# Changing a minibinder against a Roadblock/LAMTOR2 domain protein

The target is a Roadblock/LAMTOR2 domain-containing protein from candidate phyla bacteria.

Target sequence: MTQGYEQRVKELVDNIPGALCASLTGTDGIGITFYQSGLDLDPTLADAEFATMLSASRRAAENLSLGSISEQTTATEKLTVLIKMVGTDFYLSVVMQQGAGNLGMARLLLRRASEELKNILY

Starting binder sequence: SFEGRKRAFKALKASLQEDLQALREKGDRNLSGINYNIGNIELVIRRSKKAAASDAEYDVFEEYERQFLALKSDVEAALAAS

The two are predicted to dock like this:
Amino acid sequence: MTQGYEQRVKELVDNIPGALCASLTGTDGIGITFYQSGLDLDPTLADAEFATMLSASRRAAENLSLGSISEQTTATEKLTVLIKMVGTDFYLSVVMQQGAGNLGMARLLLRRASEELKNILY
Amino acid sequence: SFEGRKRAFKALKASLQEDLQALREKGDRNLSGINYNIGNIELVIRRSKKAAASDAEYDVFEEYERQFLALKSDVEAALAAS
């Protein structure tokens, strides 16, 4: 039976309004699966760059005793990147068009997917 | 961590097995996905051997490499036949 990693990541893109791509990636920057429908990113570069960004946030939280990072949202001029931890060793990413939709729904769907993937990966 | 690297290998191996099955059953030549998975498995194995804290950890990833090379060979054969 397949584990459905690709389908689960595809469903994030399909169900989050304005989502252009999504990934399941190790915190070391090595990707598990990457799906894109409306943005032509280099998946390997995106995996590594998002992991670096997350690593900096995790270090800041540790150095300031803020507790473990659960999620990170980064807004650029064109796009919003949402990152959600999956256990301790993986993260989900979603890239959305800026202003495209309901960040609350996106965060809910990411939390749900993270919980499901944690049960499969752990 | 060692456990996290094992989890990554297993997930990537499962994804490559799905790609092989789709190729054999449907002729689905997902070349970009296949190449992505192969490259990432190679990287997981290489980094995990370098990071191994013991011969036992290293040997796990030597066995994983054997499993991967067999699967990669099957994928390459299926691509050549399609």

All structures and outcomes here are computed predictions, and real binding may differ.

## A11->V, A14->M, S15->R, E18->D

On the binder's first helix, A11 rests against target Y5 and I32, A14 and S15 graze the target's N-terminal region, and E18 touches target T2 and hydrogen-bonds to the Q3 backbone.

The candidate ranks far worse than the starting design, our first incumbent. R15 gains a salt bridge to target E6 and hydrogen bonds to I32 and T33, but V11 trades I32 for L121, and D18 loses the Q3 bond. The larger side chains may displace the helix, though no single change can be blamed.

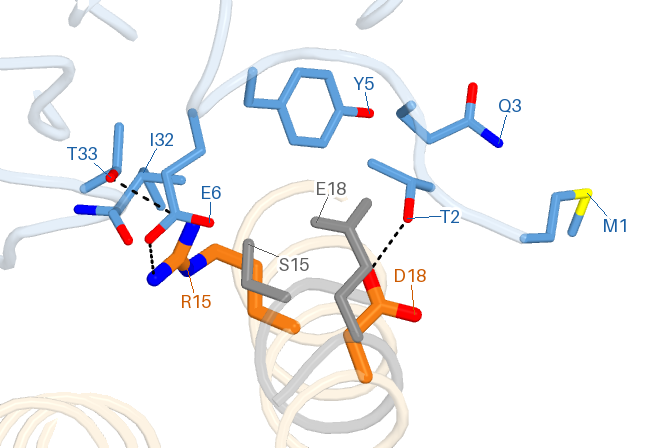
S15->R and E18->D near target T2, Q3, E6, I32 and T33, with old side chains gray, new ones orange and target residues blue. These views use one predicted model apiece and draw its polar contacts as dashes; the description keeps to bonds found in a majority of the models.

## A8->Q, L12->V, N37->T, N40->R

Binder A8 contacts target F90, and L12 contacts I32. On the second helix, N37 brushes target E6 and I32, while N40 lies against I30 and hydrogen-bonds to the G31 backbone.

The calculation strongly disfavors this candidate and finds no reliable placement for it. Long polar side chains at binder positions 8 and 40 may suit this largely nonpolar patch poorly.

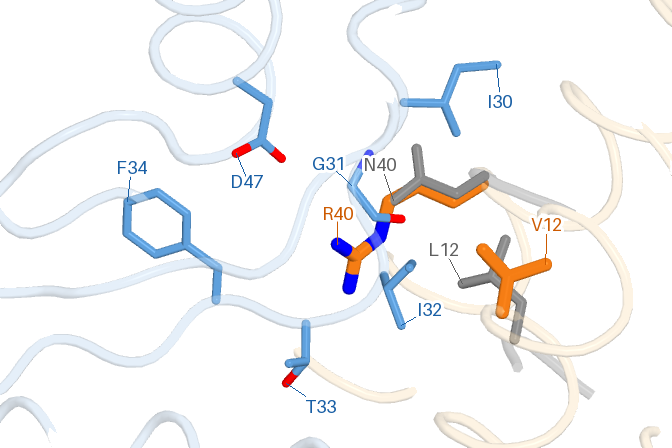
N40->R and L12->V near target I30, G31 and I32.

## Y36->Q

Binder Y36, on the second helix, spreads across target G31, T33, F34, P43 and D47, and hydrogen-bonds to D47.

The modelled interaction gets much weaker. Q36 only skims target F34, P43 and D47. Glutamine can form hydrogen bonds, but it apparently cannot replace the broad, rigid surface of the ring.

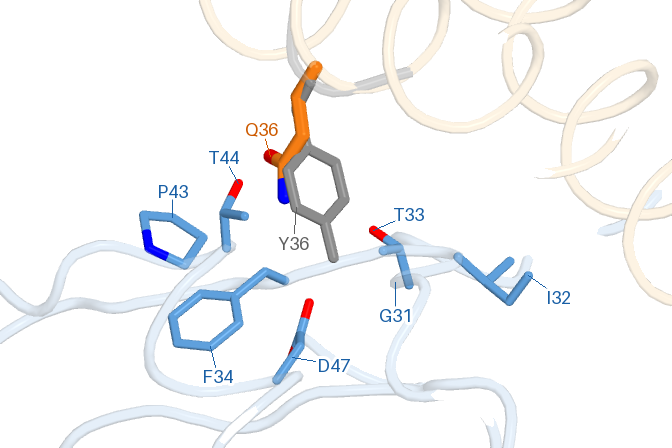
Y36->Q beside target F34, P43 and D47.

## L12->E, S15->K, E18->R, N40->V

Binder L12 covers target I32, S15 sits lightly by Y5 and E6, and E18 and N40 bond to the backbone at target Q3 and G31, respectively.

This candidate ranks far worse, with no dependable binding geometry. Plausible costs include placing a charge against target I32 and removing the amide from binder position 40, since a valine side chain cannot hydrogen-bond.

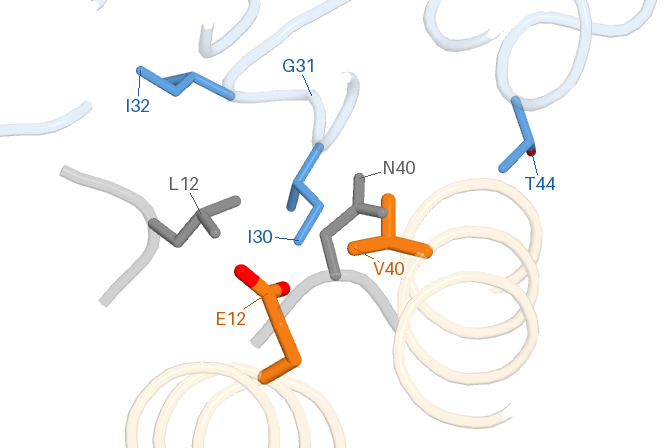
N40->V and L12->E near target I30, G31 and I32.

## G4->R, R7->Y, Y36->D, N37->Y

Binder G4 and N37 make only glancing contacts, while Y36 bonds to target D47. Binder R7 forms a salt bridge with target D89, lies along F90 and Y122, and bonds to the L121 backbone.

The candidate is heavily disfavored, and its position on the target is uncertain. Tyrosine cannot keep R7's salt bridge, and D36 would put a negative charge near target D47. Either could be costly.

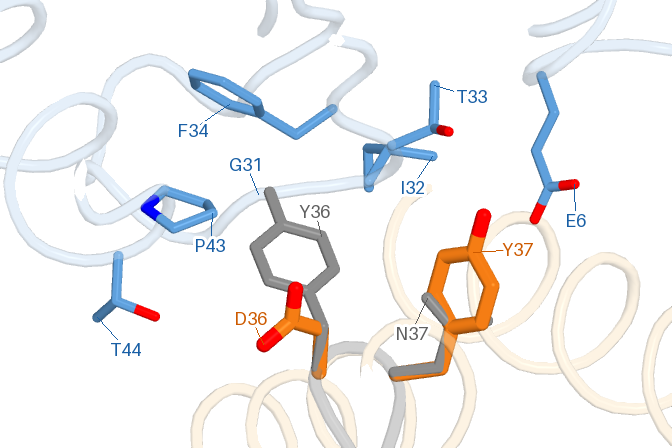
Y36->D and N37->Y laid onto the earlier design's pose, near target E6, I32, F34 and P43.

## A8->D, E18->F, Y36->P, N40->M

Binder A8 faces target F90, while E18, Y36 and N40 each hydrogen-bond to the target.

The ranking falls sharply, and the model cannot settle on a complex. None of the replacements at 18, 36 and 40 can reproduce those side-chain bonds. Proline also lacks a backbone NH and may distort the second helix.

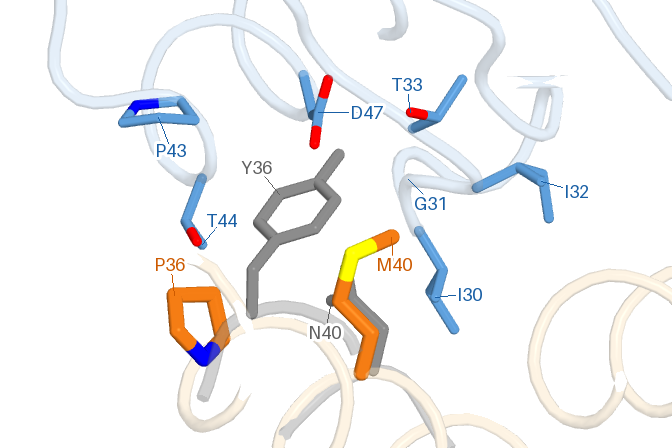
Y36->P and N40->M laid onto the earlier design's pose, near target I30, G31, P43 and D47.

## D19->L, Q21->K, Y36->S, S48->G

Binder D19 lies near the similarly charged target E6, and Y36 fills the site by target F34 and P43. Binder Q21 and S48 have no persistent target contact.

The candidate ranks worse. None of the new residues holds a contact, and binder E18 loses its bond to target Q3. Losing the ring is the likeliest cost, although the contacts do not explain why the drop is milder than for Y36->Q.

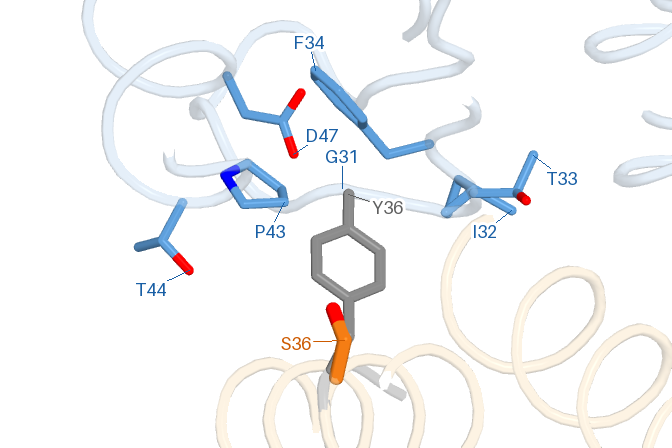
Y36->S beside target F34, P43 and D47.

## A8->G, A11->N, E18->A, Y36->P

Binder A8 and A11 meet target F90, Y5 and I32, while E18 bonds to target Q3 and Y36 to D47.

The calculation strongly disfavors the set and gives no trustworthy arrangement. Glycine and proline both tend to destabilize helices, so the fold may suffer along with the contacts.

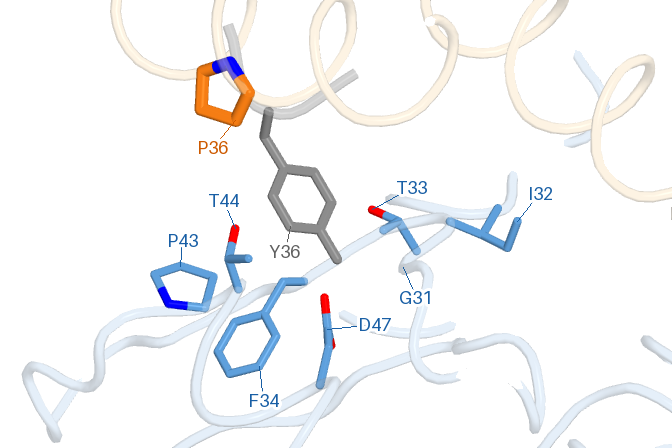
Y36->P laid onto the earlier design's pose, near target F34, P43 and D47.

## R7->K, A11->G, D19->N, Y36->F

Binder R7 pairs with target D89, A11 touches Y5 and I32, D19 sits near E6, and Y36 bonds to D47.

The candidate ranks far worse and cannot be placed reliably. Chemically modest changes may add up: lysine lacks arginine's flat guanidinium group, glycine lacks alanine's methyl, and phenylalanine lacks the hydroxyl that can bond to target D47.

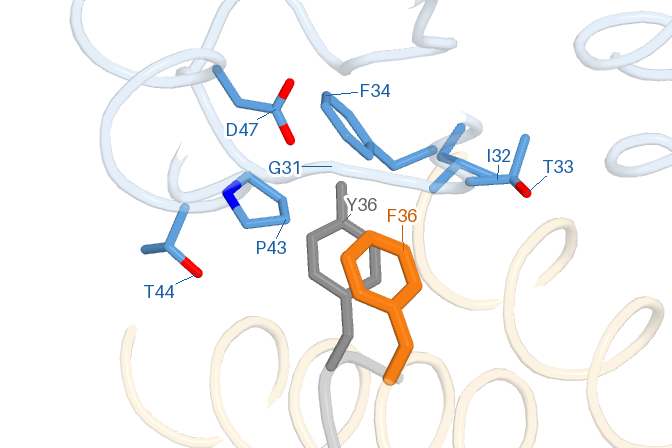
Y36->F beside target F34, P43 and D47.

## A8->L, E18->M, L43->K, D55->K

Binder A8 touches target F90, E18 meets T2 and Q3, and L43 leans on I30. Binder D55, on the third helix, has no lasting target contact.

The ranking is essentially unchanged, and the incumbent stays. L8 reaches target I30 and I32 as well as F90, and K43 still touches I30. However, M18 loses its contacts and binder V44 leaves I30, so gains and losses may cancel.

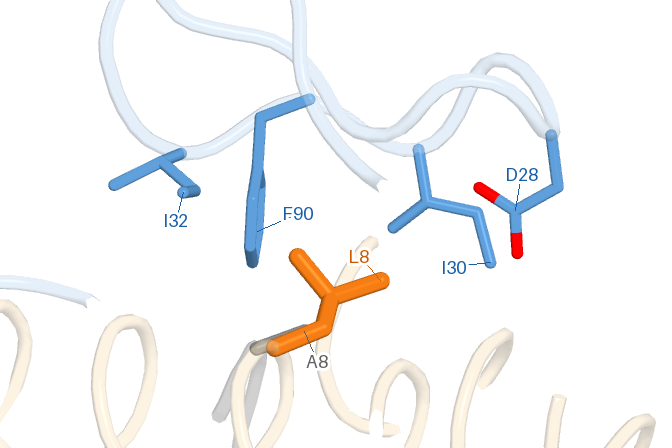
A8->L near target I30, I32 and F90.

## A11->Y

Binder A11 points its methyl group toward target Y5 and I32.

With this change the modelled interaction gets weaker. Y11 touches and hydrogen-bonds to target Y5 and L121, and binder S15 gains bonds to Y5 and E6. Yet position 11 leaves target I32, binder A8 leaves F90, and E18 loses its Q3 bond. The large ring probably shifts the helix, so new hydrogen bonds need not mean a better fit.

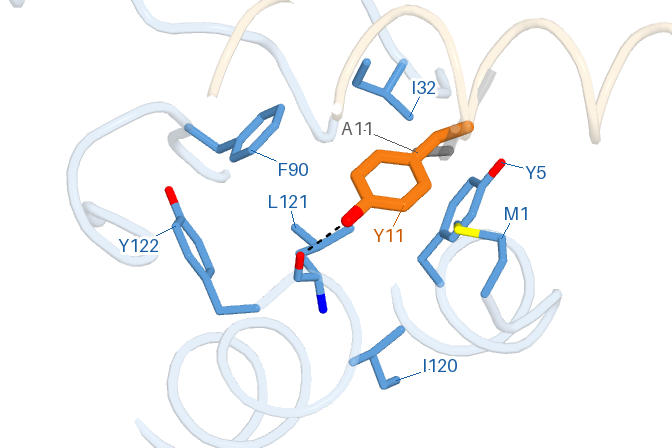
A11->Y among target Y5, I32, F90 and L121.

## S1->Y, G4->K, A11->Y, L12->H

Binder S1 and G4 graze target D89, with G4 also near F90. Binder A11 and L12 both contact target I32.

This candidate is strongly disfavored, with no credible pose. It includes the tyrosine that is unfavorable alone, and a polar histidine beside target I32 may add to the cost.

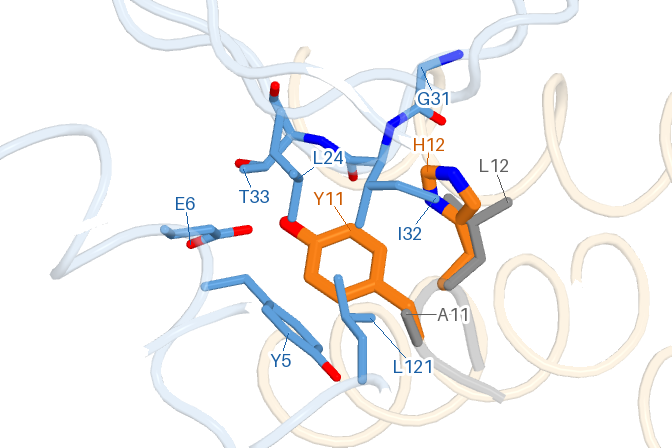
A11->Y and L12->H laid onto the earlier design's pose, near target Y5, I32 and L121.

## Y36->V

Binder Y36 spans the target surface from G31 to D47.

The modelled interaction becomes far weaker. V36 keeps no stable contact, and binder N40 no longer rests against target G31. Being hydrophobic is apparently not enough here, as valine lacks both the reach and the hydroxyl of tyrosine.

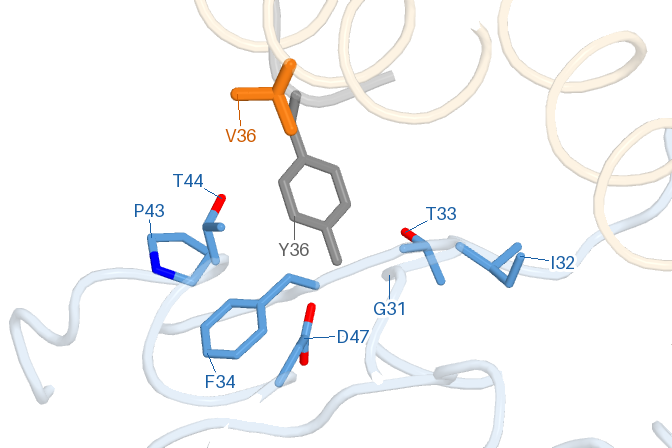
Y36->V beside target G31, F34, P43 and D47.

## L12->A, D19->N, Y36->F, L43->F

Binder L12 and L43 contact target I32 and I30, respectively. Binder D19 is near target E6, and Y36 bonds to D47.

The candidate ranks much worse, and its docking is uncertain. Both candidates carrying F36 fare badly, which hints that the hydroxyl matters. They also share D19->N and each has further changes, so this remains tentative.

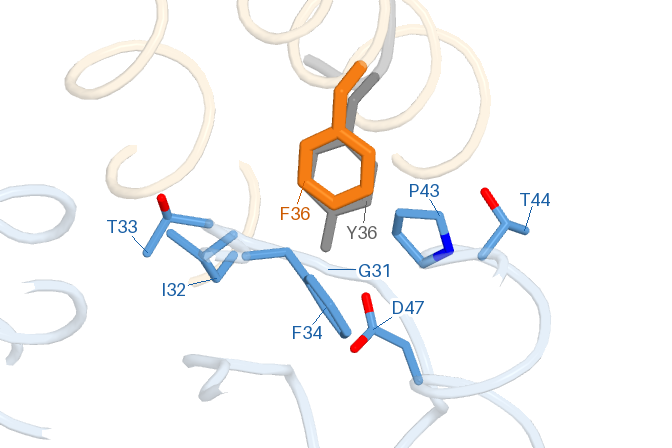
Y36->F near target T33, F34, P43 and D47.

## S15->E

Binder S15, on the first helix, makes only faint contact with target Y5 and E6.

The calculation favors this change, and the candidate becomes the incumbent. E15 lies against target Y5 and hydrogen-bonds to the backbone of Y5 and E6. Backbone NH groups near the start of a helix are good partners for a carboxylate, which probably outweighs repulsion from the E6 side chain.

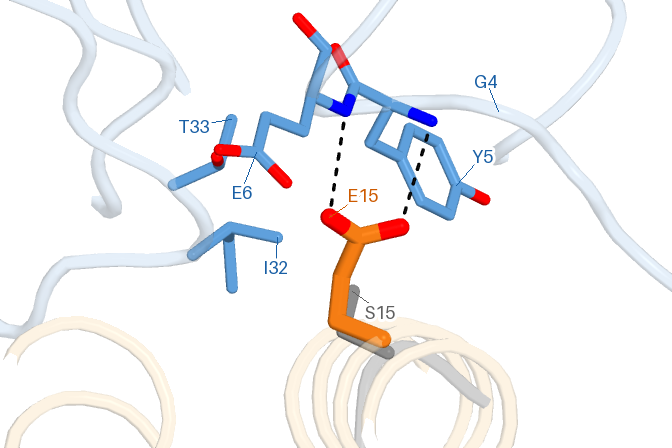
S15->E beside target Y5 and E6.

## L12->D, E15->Y, N30->M, N40->Y

Binder L12 touches target I32, E15 bonds to the Y5 and E6 backbone, and N40 bonds to G31. Binder N30, in a loop, brushes target E6.

Against the new incumbent this ranks far worse, and no convincing complex emerges. It removes the newly gained carboxylate, puts a charge by target I32 and may crowd G31 with a ring.

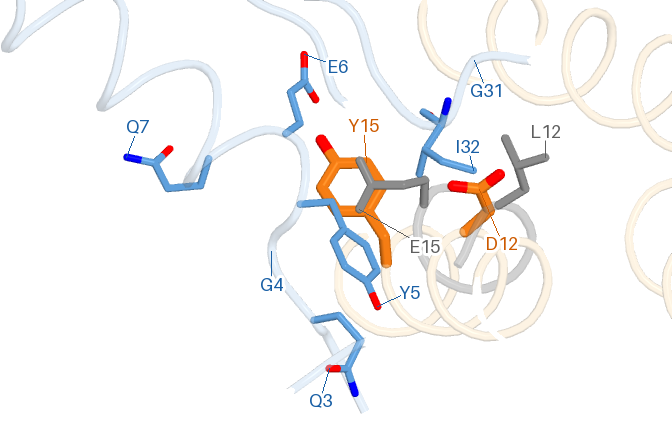
E15->Y and L12->D laid onto the earlier design's pose, near target Y5, E6 and I32.

## A8->L, A22->K, I41->T, L43->R

Binder A8 touches target F90 and L43 touches I30, while A22 and I41 have no regular target partner.

The modelled interaction gets stronger, and all these changes pass into the incumbent. L8 spans target I30, I32 and F90, K22 forms a salt bridge with E6, and R43 retains I30. T41 makes no lasting contact. Meanwhile, binder L12 leaves I32, E15 loses its backbone bonds, and E18 approaches the like charge of target E6.

Wider nonpolar contact and the salt bridge are plausible gains. Neither is isolated, and L8 also appears in the earlier candidate with an unchanged ranking.

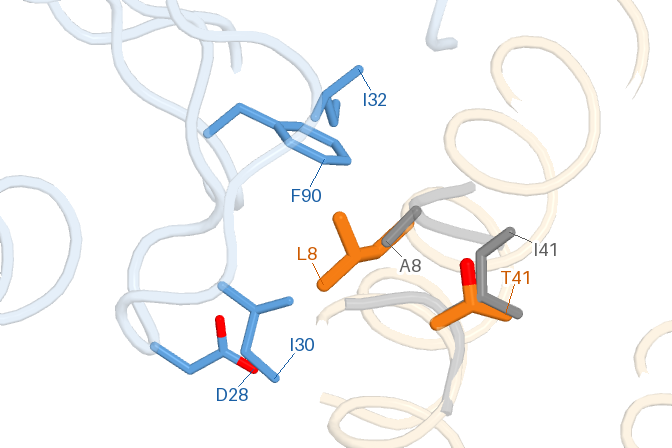
A8->L and I41->T, with target D28, I30, I32 and F90.

## G4->A, D19->L, S32->N, I38->F

Binder G4 skims target D89 and F90. In this incumbent, binder D19, S32 and I38 hold no consistent target contact.

The candidate ranks better and becomes the incumbent. Of the new residues, only A4 makes a sustained contact, against target D89. Binder E15 now touches and bonds to target T33, and E18 bonds to the target's G4 backbone, no longer close to E6. Binder R7 loses its bond to target L121.

Alanine may steady the first helix while adding contact, but the other changes could contribute indirectly.

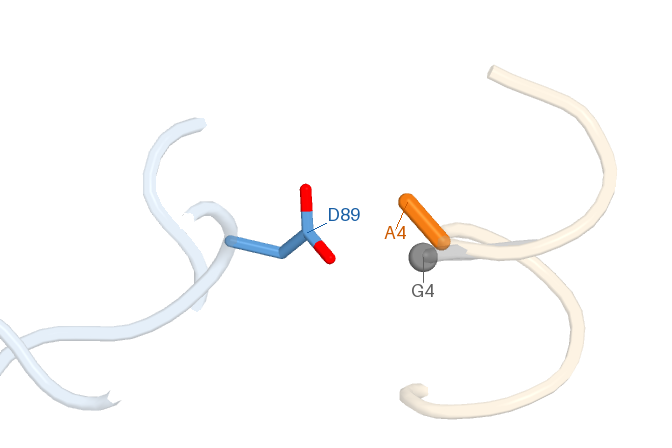
G4->A beside target D89.

## A4->G, E15->S, Q21->R, R43->K

Binder A4 rests on target D89, E15 contacts Y5 and bonds to T33, Q21 grazes T2, and R43 touches I30.

The calculation disfavors this candidate, so the incumbent stands. Binder G4 has only a faint contact with D89, S15 exchanges the Y5 and T33 contacts for a bond to target E6, and E18 loses its backbone bond. R21 and K43 keep their predecessors' contacts, which suggests that the two reversions carry the cost.

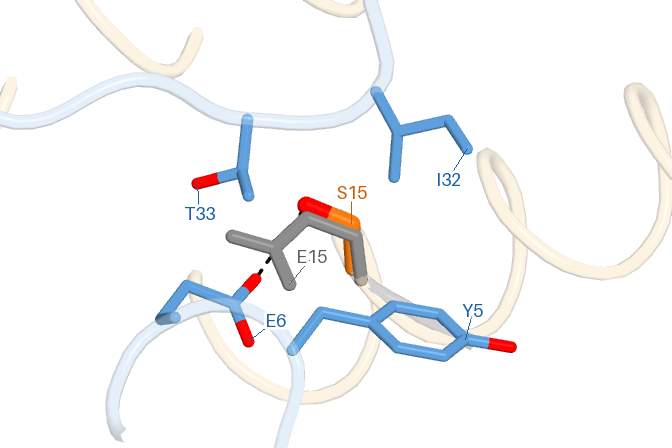
E15->S near target Y5, E6 and T33.

## The final design

The best design carries G4->A, A8->L, S15->E, D19->L, A22->K, S32->N, I38->F, I41->T and L43->R. It ranks far better than the start, and its interface is predicted with confidence.

Final binder sequence: SFEARKRLFKALKAELQELLQKLREKGDRNLNGINYNFGNTERVIRRSKKAAASDAEYDVFEEYERQFLALKSDVEAALAAS

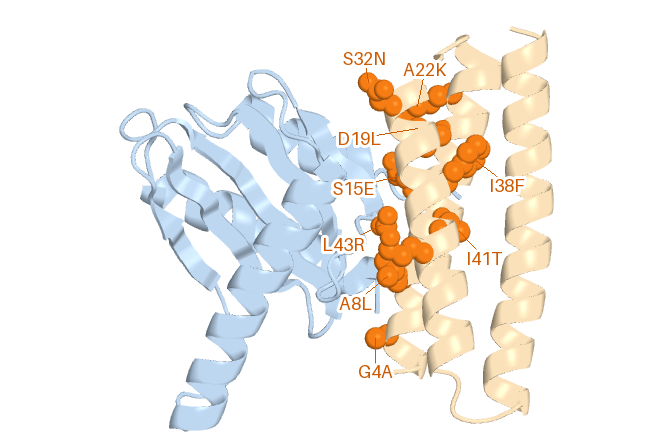
The whole final complex, with the target pale blue, the binder pale orange and side chains that differ from the start shown as orange spheres.

## What this target wants from a binder

The predictions favor an interface carried by two helices. On the binder's second helix, the clearest preference is tyrosine at 36, covering target G31, T33, F34 and P43 and bonding to D47. Every candidate that replaces it ranks worse. Binder N40 bonds to the target's G31 backbone, and R43 and R47 lie against I30.

On the first helix, the calculation prefers small alanine over tyrosine at 11, against target Y5 and I32. It prefers glutamate over serine at 15, where the longer side chain reaches Y5 and a hydrogen-bonding partner, finally T33. Supported only by combined changes are alanine at 4 and arginine at 7 by target D89, leucine at 8 across I30, I32 and F90, glutamate at 18 by the N-terminal backbone, and lysine at 22 opposite E6.

The predictions argue against shrinking binder residue 36 or putting a large ring at 11. More tentatively, they disfavor acidic residues facing target I32 and F90, proline within the second helix, and giving up the R7 salt bridge or the N40 hydrogen bond.